Q: A glycine, the one residue with no side chain, sits in a loop of the site on this target, a membrane-anchored ubiquitin-fold protein from Streptophytina.

The target sequence is: MTGNQEQFEIKFRLTDGSDIGPKSFPAATSIATLKESILAQWPKDKENVPRTIKDLKLISAGKILENNKTVGECQSQSPLCDTPGTVTTMHVVVQPPTTDKDKKAANDAAHHKCGCVIL

The starting design, a 71-residue minibinder, is: SKERIRIAQRFSSPVAIANMMYLIEVLERLGERMARREFDKVVRTLEENGEDVSKDDLQNALDEMIALFNQ

Modelled complex:
């Protein structure tokens, strides 16, 4: 039976409007592999250069893509995937992981107190 | 579409900028109705990712992009 050798031309657009690519990838390519390709091609003269794939988020069709998904899976979910042979745009964001800054402030709970004074 | 991209770039969240730029593509290729449908997905994505953005600000930005597109 036919294998899944479908190729996707993908252009990676940065938030400043510049592009990396386009480059061709098989449908089975993982998002993690896409991020490695983006790192390898990242312009070195920019101020906020990612160090690892953990610093990158890929966004397609309004969703942040998970590393373990494939290009083919993500493309099938896009309303823009209607023309064979077109270049797909994915958006790339440099956002280093938040290591211990998930500040769910306990302040939200203080509103429910009734009658007690806090120090 | 430089003007529409500049509207997206007003947000401080890079994830919000990217999703708004996606909505520009939907607007240009598929029209206003589809851009409004995709907007709900964008809002959900930004909320689930914990981005500090207002749905009202996102809606106002989309409305501005649509107004420019219809010129």
């Amino acid at each position: 039976m036919t294998g899944n050798q479908e190729q996707f031309e993908i252009k990676f657009r940065l938030t400043d409007g510049s592009d990396i690519g386009p480059k061709s990838f098989p449908a089975a390519t993982s998002i993690a592999t896409l991020k490695e390709s983006i790192l390898a091609q990242w312009p070195k003269d920019k101020e906020n250069v990612p160090r690892t794939i953990k610093d990158l988020k890929l966004i397609s069709a309004g969703k942040i893509l998970e590393n373990n998904k494939t290009v083919g899976e993500c493309q099938s979910q896009s309303p823009l995937c209607d023309t064979p042979g077109t270049v797909t745009t994915m958006h790339v964001v440099v956002q280093p992981p938040t290591t211990d800054k998930d500040k769910k402030a306990a302040n939200d709970a203080a509103h429910h107190k009734c009658g007690c004074v806090i120090l | 579409s430089k003007e529409r991209i500049r509207i997206a770039q007003r947000f401080s969240s890079p994830v919000a900028i990217a999703n708004m730029m996606y909505l520009i593509e939907v607007l240009e290729r598929l029209g206003e109705r589809m851009a409004r449908r995709e907007f709900d997905k964008v809002v959900r994505t930004l909320e689930e990712n914990g981005e500090d953005v207002s749905k009202d600000d996102l809606q106002n930005a989309l409305d501005e992009m649509i107004a420019l597109f219809n010129q």

How do they meet?

A: All structures and binding outcomes here are computed predictions, not measurements. The binder's helix 2 lies across the target's strand residues Ile59, His91 and Val93 and reaches its Leu80. Helix 3 meets the loop carrying that glycine, Gly62, while helix 1 touches target Thr15.

Q: If I introduce I17Q+E51N, what happens to binding?

A: Predicted binding falls sharply. On helix 2, Ile17 rests against target Thr15, but glutamine finds no steady partner. Loop position 51 loses only a faint touch on target Gln95. Binder Gln9 and Met21 also lose contacts, so the isoleucine may brace this edge, though neither substitution is isolated.

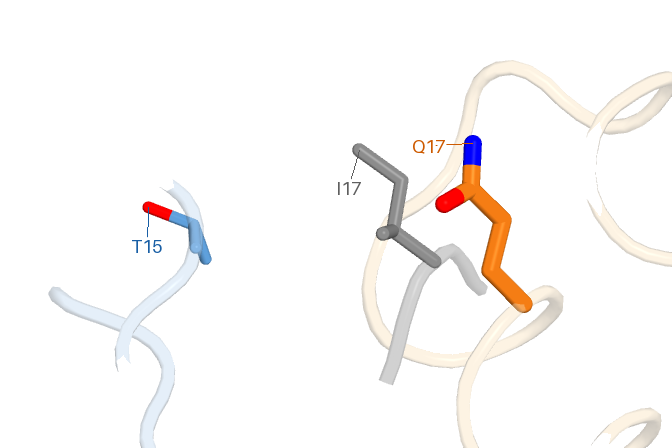
I17Q beside target Thr15, with the old side chain gray, the new one orange and target residues blue. These views use one predicted model apiece and draw its polar contacts as dashes; a bond that most other predictions lack is treated as absent in the text.

Q: So if I introduce K2R+P14Q, does binding go down?

A: No, it is predicted to go up, and this becomes the working design. Position 2, on helix 1, has no steady target contact either way. On helix 2, Gln14 keeps proline's contact with target Val93 and adds a hydrogen bond to Thr15, which proline's ring cannot offer. That plausibly helps, as may binder Lys41 newly reaching target Ala61 and Lys63.

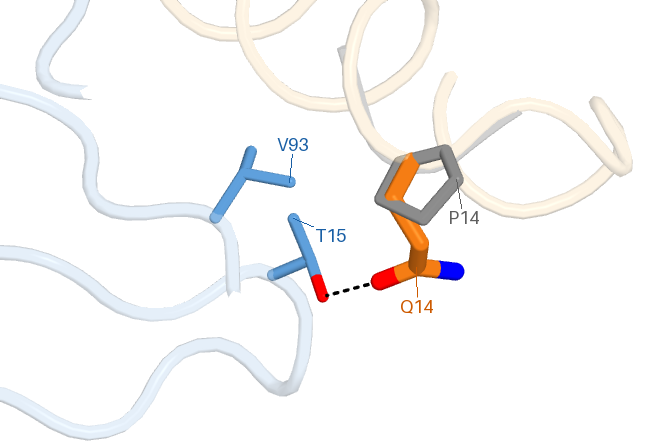
P14Q with target Thr15 and Val93.

Q: Would you expect M34E to destabilise the complex?

A: No, predicted stability stays about the same, and the mutant is not kept. Met34 on helix 3 only grazes target Pro79, so little seems lost when glutamate makes no lasting contact.

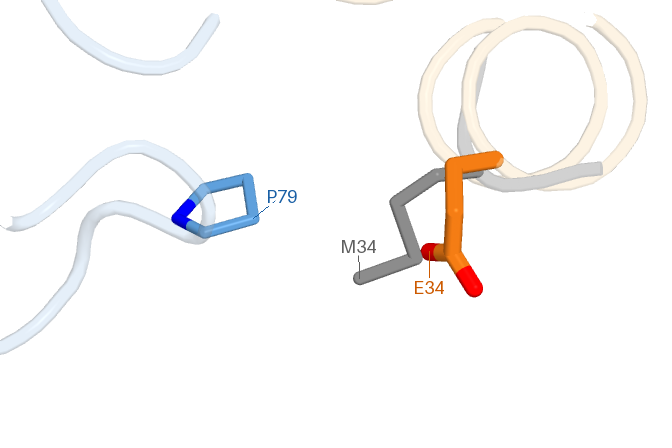
M34E near target Pro79.

Q: True or false: A18H+N49W strengthens binding.

A: False; modelled binding gets much weaker. His18 on helix 2 adds a hydrogen bond to target His91, which alanine simply touches. Trp49 on helix 3 lies against target Lys57 and Ile64 but lacks asparagine's hydrogen bond to Lys57. Binder Gln9, Gln14 and Ile17 all lose interactions with target Thr15, suggesting that the added bulk shifts the binder.

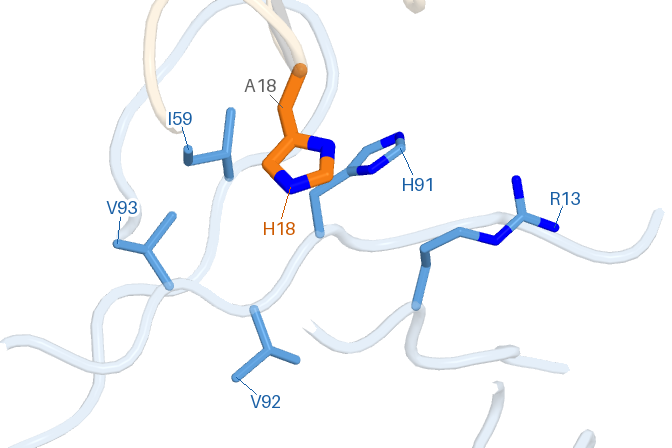
A18H among target Arg13, Ile59, His91 and Val93, with the old binder laid onto the new pose.

Q: Is N49Y favourable or unfavourable?

A: Favourable in the prediction, and it is carried forward. Tyr49 stays against target Ile64 and trades the hydrogen bond with target Lys57 for one to the Ile64 backbone. A ring tipped with a hydroxyl may suit this partly greasy, partly polar spot. Binder Asn19 and Glu25 also gain hydrogen bonds, to target Gly62 and Thr89 respectively.

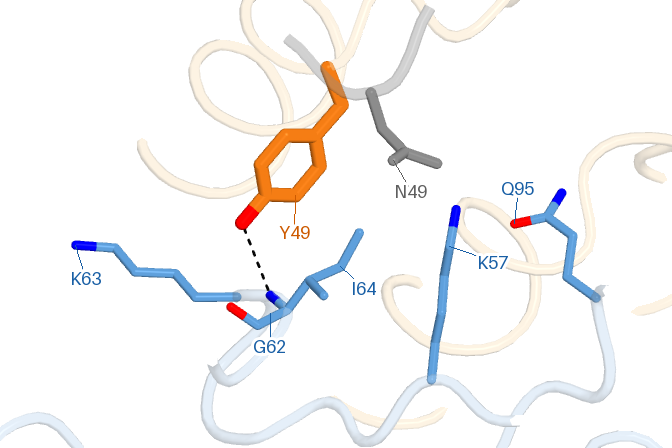
N49Y with target Lys57, Gly62, Lys63, Ile64 and Gln95.

Q: Does Q9H+Y49M bind more tightly than the working design?

A: No; computed binding is far weaker. His9 on helix 1 preserves glutamine's hydrogen bond to the target's Thr15 backbone. Met49 still touches target Ile64 but loses the backbone bond, and binder Asn19 leaves target Gly62. Those losses may matter, although a cost from His9 cannot be excluded.

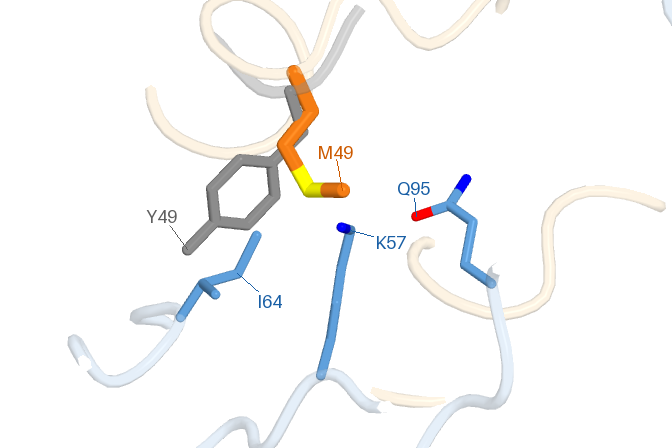
Y49M with target Lys57, Ile64 and Gln95, the old binder superimposed on the new pose.

Q: Suppose I introduce A18F+Y49R. What happens?

A: Expected binding drops greatly. The mutant has no reliably placed complex, so contacts cannot explain the result. Ala18 normally sits against target His91, and Tyr49 bonds to target Ile64. Crowding at position 18 would fit both phenylalanine and the earlier histidine, but each comes with a substitution at 49.

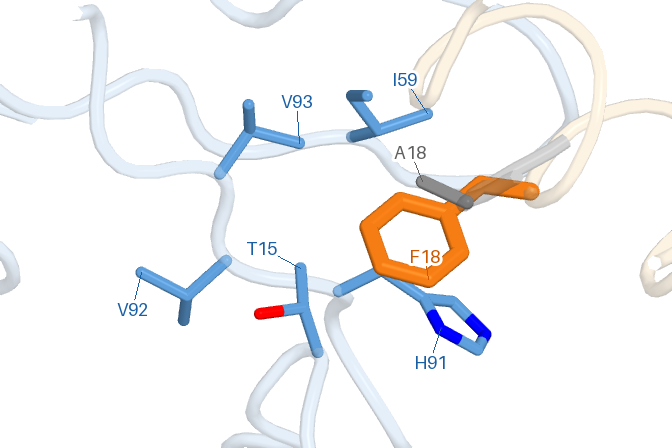
A18F with target Thr15, Ile59, His91 and Val93.

Q: With Y22N+E25Q, does binding go down?

A: Yes, the predicted drop is large. On helix 2, Tyr22 spans target Ala61 and Leu80, whereas the smaller asparagine meets His91 instead. Gln25 retains glutamate's contact with target Leu80 and hydrogen bond to Thr89, making the missing aromatic ring the likelier cause. Binder Asn19 also lets go of target Gly62.

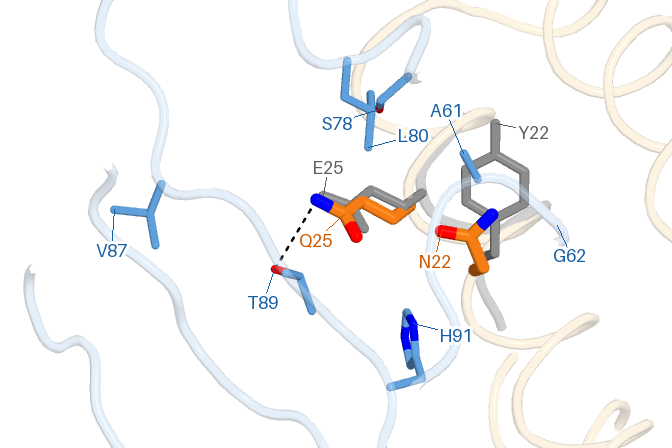
Y22N+E25Q with target Ala61, Gly62, Leu80, Thr89 and His91.

Q: Would M21I destabilise the complex?

A: Yes, the modelled complex is less stable. Both side chains reach from helix 2 to target Arg13, Thr15 and His91, but binder Val15 loses target Ile64 and binder Ala18 loses His91. Isoleucine branches near the backbone and may fit here less easily than flexible methionine.

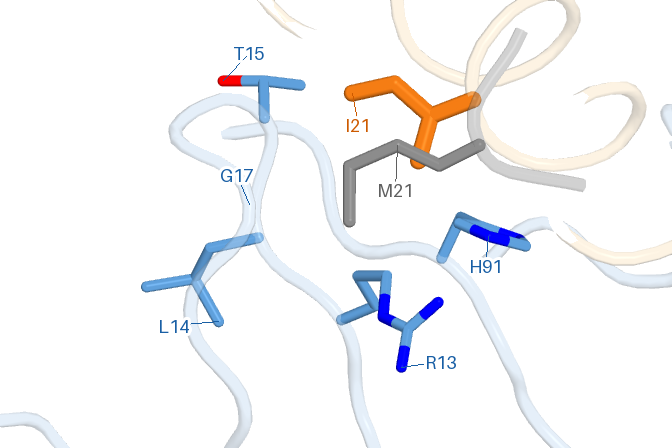
M21I with target Arg13, Thr15 and His91.

Q: True or false: Q14K+Y49N strengthens binding.

A: False; it is predicted to weaken. Lys14 remains against target Thr15 and Val93, and Asn49 against target Ile64, but neither keeps its predecessor's hydrogen bond. Binder Asn19 and Glu25 lose theirs too, so the cost may be spread across the interface.

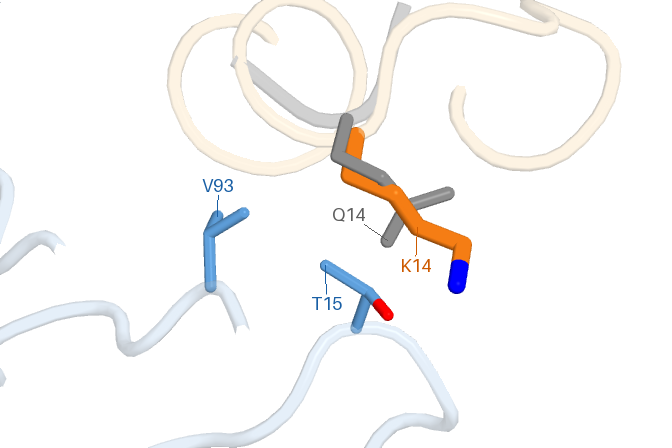
Q14K with target Thr15 and Val93.

Q: Is N19L+L30A favourable or unfavourable?

A: Favourable, as modelled, and both helix 2 substitutions join the working design. Leu19 gives up asparagine's hydrogen bond to target Gly62 but nestles against both Gly62 and Ile59. Ala30 only brushes target Leu80, where leucine covers Pro79 and Leu80. Binder Lys41 regains its bond to target Ala61, while binder Glu25 and Tyr49 lose their hydrogen bonds. The new hydrophobic contact at 19 is a plausible benefit, but the credit belongs to the pair.

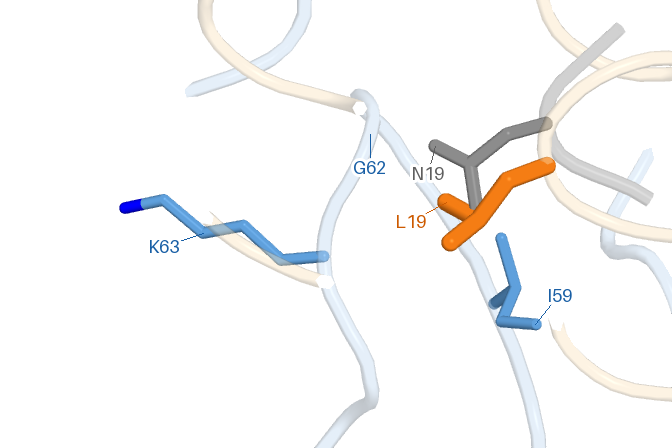
N19L with target Ile59, Gly62 and Lys63.

Q: Does R29I bind more tightly than this working design?

A: No, predicted binding is essentially unchanged, so Arg29 stays. Either residue leans from helix 2 onto target Leu80, suggesting that this contact uses arginine's carbon chain more than its charge.

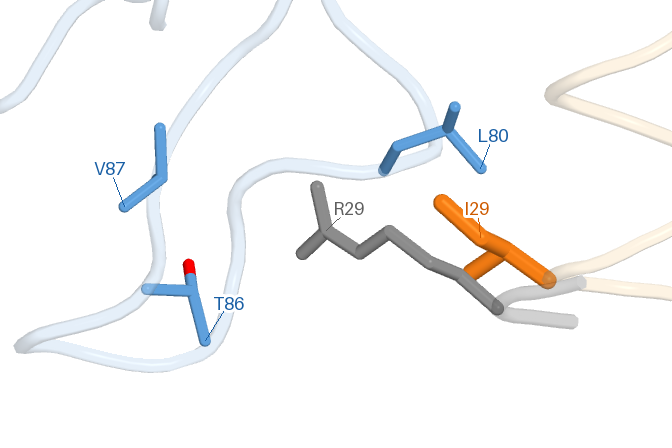
R29I with target Leu80, Thr86 and Val87.

Q: What happens if I introduce E25R+V42S?

A: Computed binding decreases. Glu25 touches target Leu80, but arginine moves to target Thr89 and brings its positive charge near target Arg13, where repulsion is likely. Binder Met21, Arg29 and Lys41 also lose contacts. Position 42 on helix 3 merely skims target Gly62 in either form.

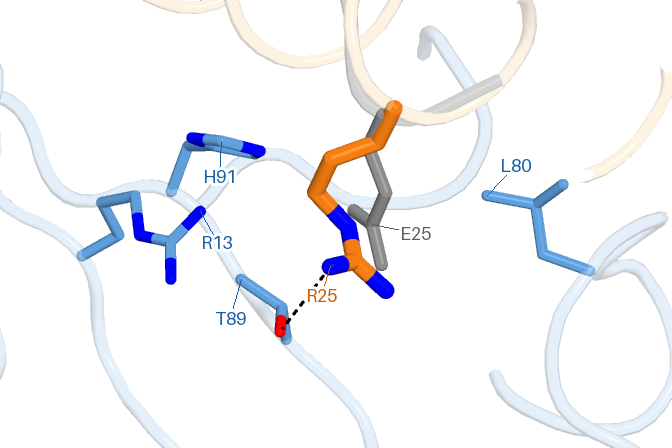
E25R with target Arg13, Leu80, Thr89 and His91.

Q: If I introduce Q14K+Y49N again, now alongside Leu19 and Ala30, does binding go down?

A: No, this time the prediction holds about steady, and the working design stands. Lys14 loses the hydrogen bond to target Thr15 and scarcely reaches Val93. Asn49 keeps target Ile64 but not Lys57. Tyr49 already lacks its backbone bond in this background, so there may be less to lose.

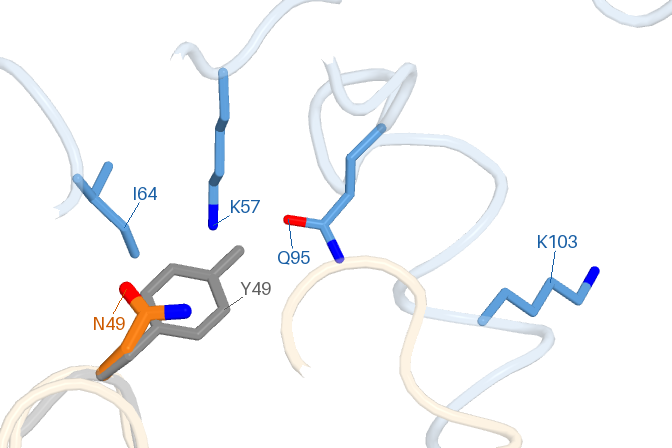
Y49N with target Lys57, Ile64, Gln95 and Lys103.

Q: Would you expect Q14K+L19Q to destabilise the complex?

A: Yes, it is predicted to be strongly destabilised. Lys14 again loses the bond to target Thr15. Gln19 hydrogen-bonds to the target's Gly62 backbone but abandons Ile59, and binder Val15 and Lys41 lose contacts with the glycine's loop. Since the previous mutant tolerates Lys14, losing the hydrophobic leucine is the likelier cause.

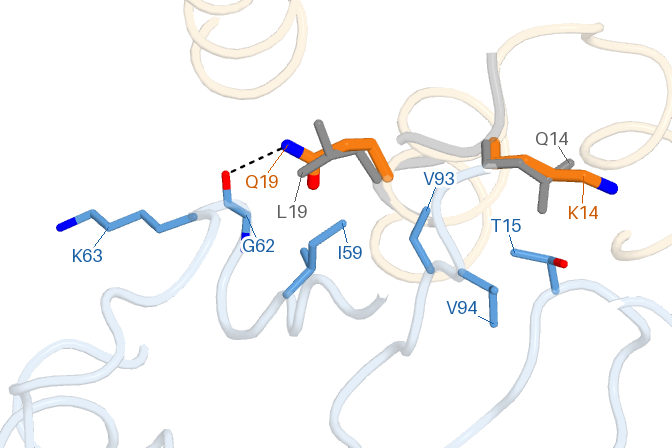
Q14K+L19Q with target Thr15, Ile59, Gly62 and Val93.

Q: True or false: Q9H+Q14H strengthens binding.

A: False; modelled binding weakens. His9 keeps the bond to the target's Thr15 backbone, while His14 loses glutamine's bond and only grazes target Thr15, Val93 and Val94. Lys14 can lose that bond without evident cost, so the stiffer rings may be a poorer fit at either position.

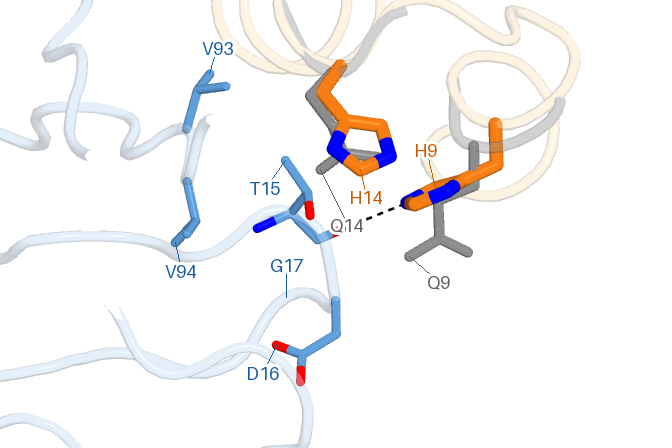
Q9H+Q14H with target Thr15, Asp16, Gly17, Val93 and Val94.

Q: Is Y49N alone favourable or unfavourable?

A: Neither; it looks neutral in the prediction, and Tyr49 is retained. Asparagine keeps target Ile64 and drops Lys57, while binder Gln14 slips off target Val93. Tyrosine's earlier advantage apparently depends on the surrounding sequence.

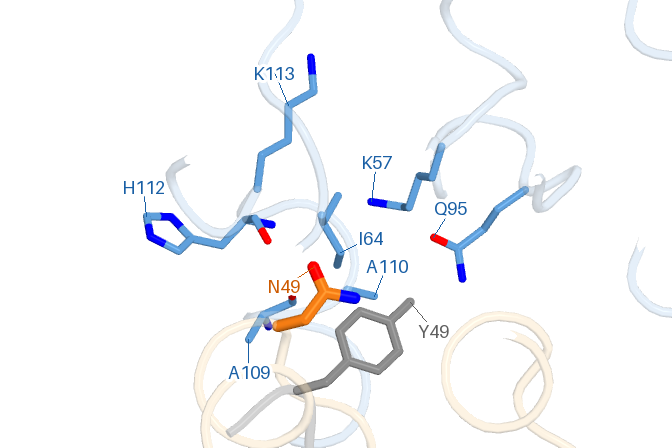
Y49N with target residues including Lys57, Ile64 and Gln95.

Q: Does Q9S+E25I bind more tightly than the working design?

A: No; expected binding is weaker. Ser9 loses the hydrogen bond to the target's Thr15 backbone, probably because it is too short. Ile25 touches target Thr89 instead of Leu80, and binder Arg29 leaves Leu80 too. Either substitution could be responsible.

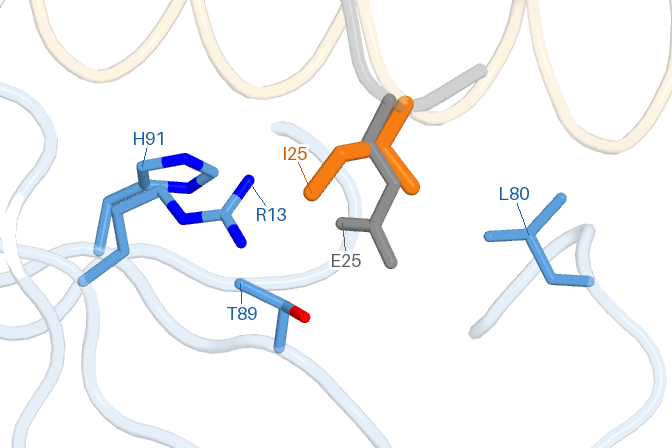
E25I with target Arg13, Leu80, Thr89 and His91.

Q: Which design comes out best overall?

A: The one carrying K2R+P14Q+N19L+L30A+N49Y. Its predicted binding is far better than the starting design's, and its interface is confidently modelled.

Its sequence is: SRERIRIAQRFSSQVAIALMMYLIEVLERAGERMARREFDKVVRTLEEYGEDVSKDDLQNALDEMIALFNQ

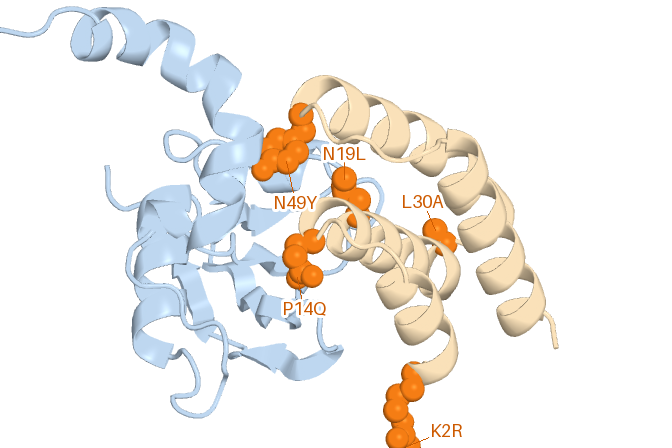
The whole final complex, with the target pale blue, the binder pale orange and side chains that differ from the start as orange spheres.

Q: What does this target want from a binder?

A: The predictions favour a largely hydrophobic face on helix 2: Leu19 against target Ile59 and Gly62, flexible Met21 across target Arg13, Thr15 and His91, aromatic Tyr22 by target Ala61, and Ile17 on target Thr15. Around it, they favour polar side chains long enough to form hydrogen bonds, with Gln9 and, less strictly, Gln14 reaching target Thr15. On helix 3, Lys41 and Thr45 bond to the backbone of the target's glycine loop, though neither is varied. Tyrosine at 49 helps in one background and is dispensable in another, while positions 29 and 34 tolerate the substitutions tried.

The predictions disfavour isoleucine at binder position 21. They also point away from bulky rings at 18, polar residues at 17 or 19, short side chains at 9 or 22, and a positive charge at 25 beside target Arg13, although these lessons come from paired substitutions and are less certain.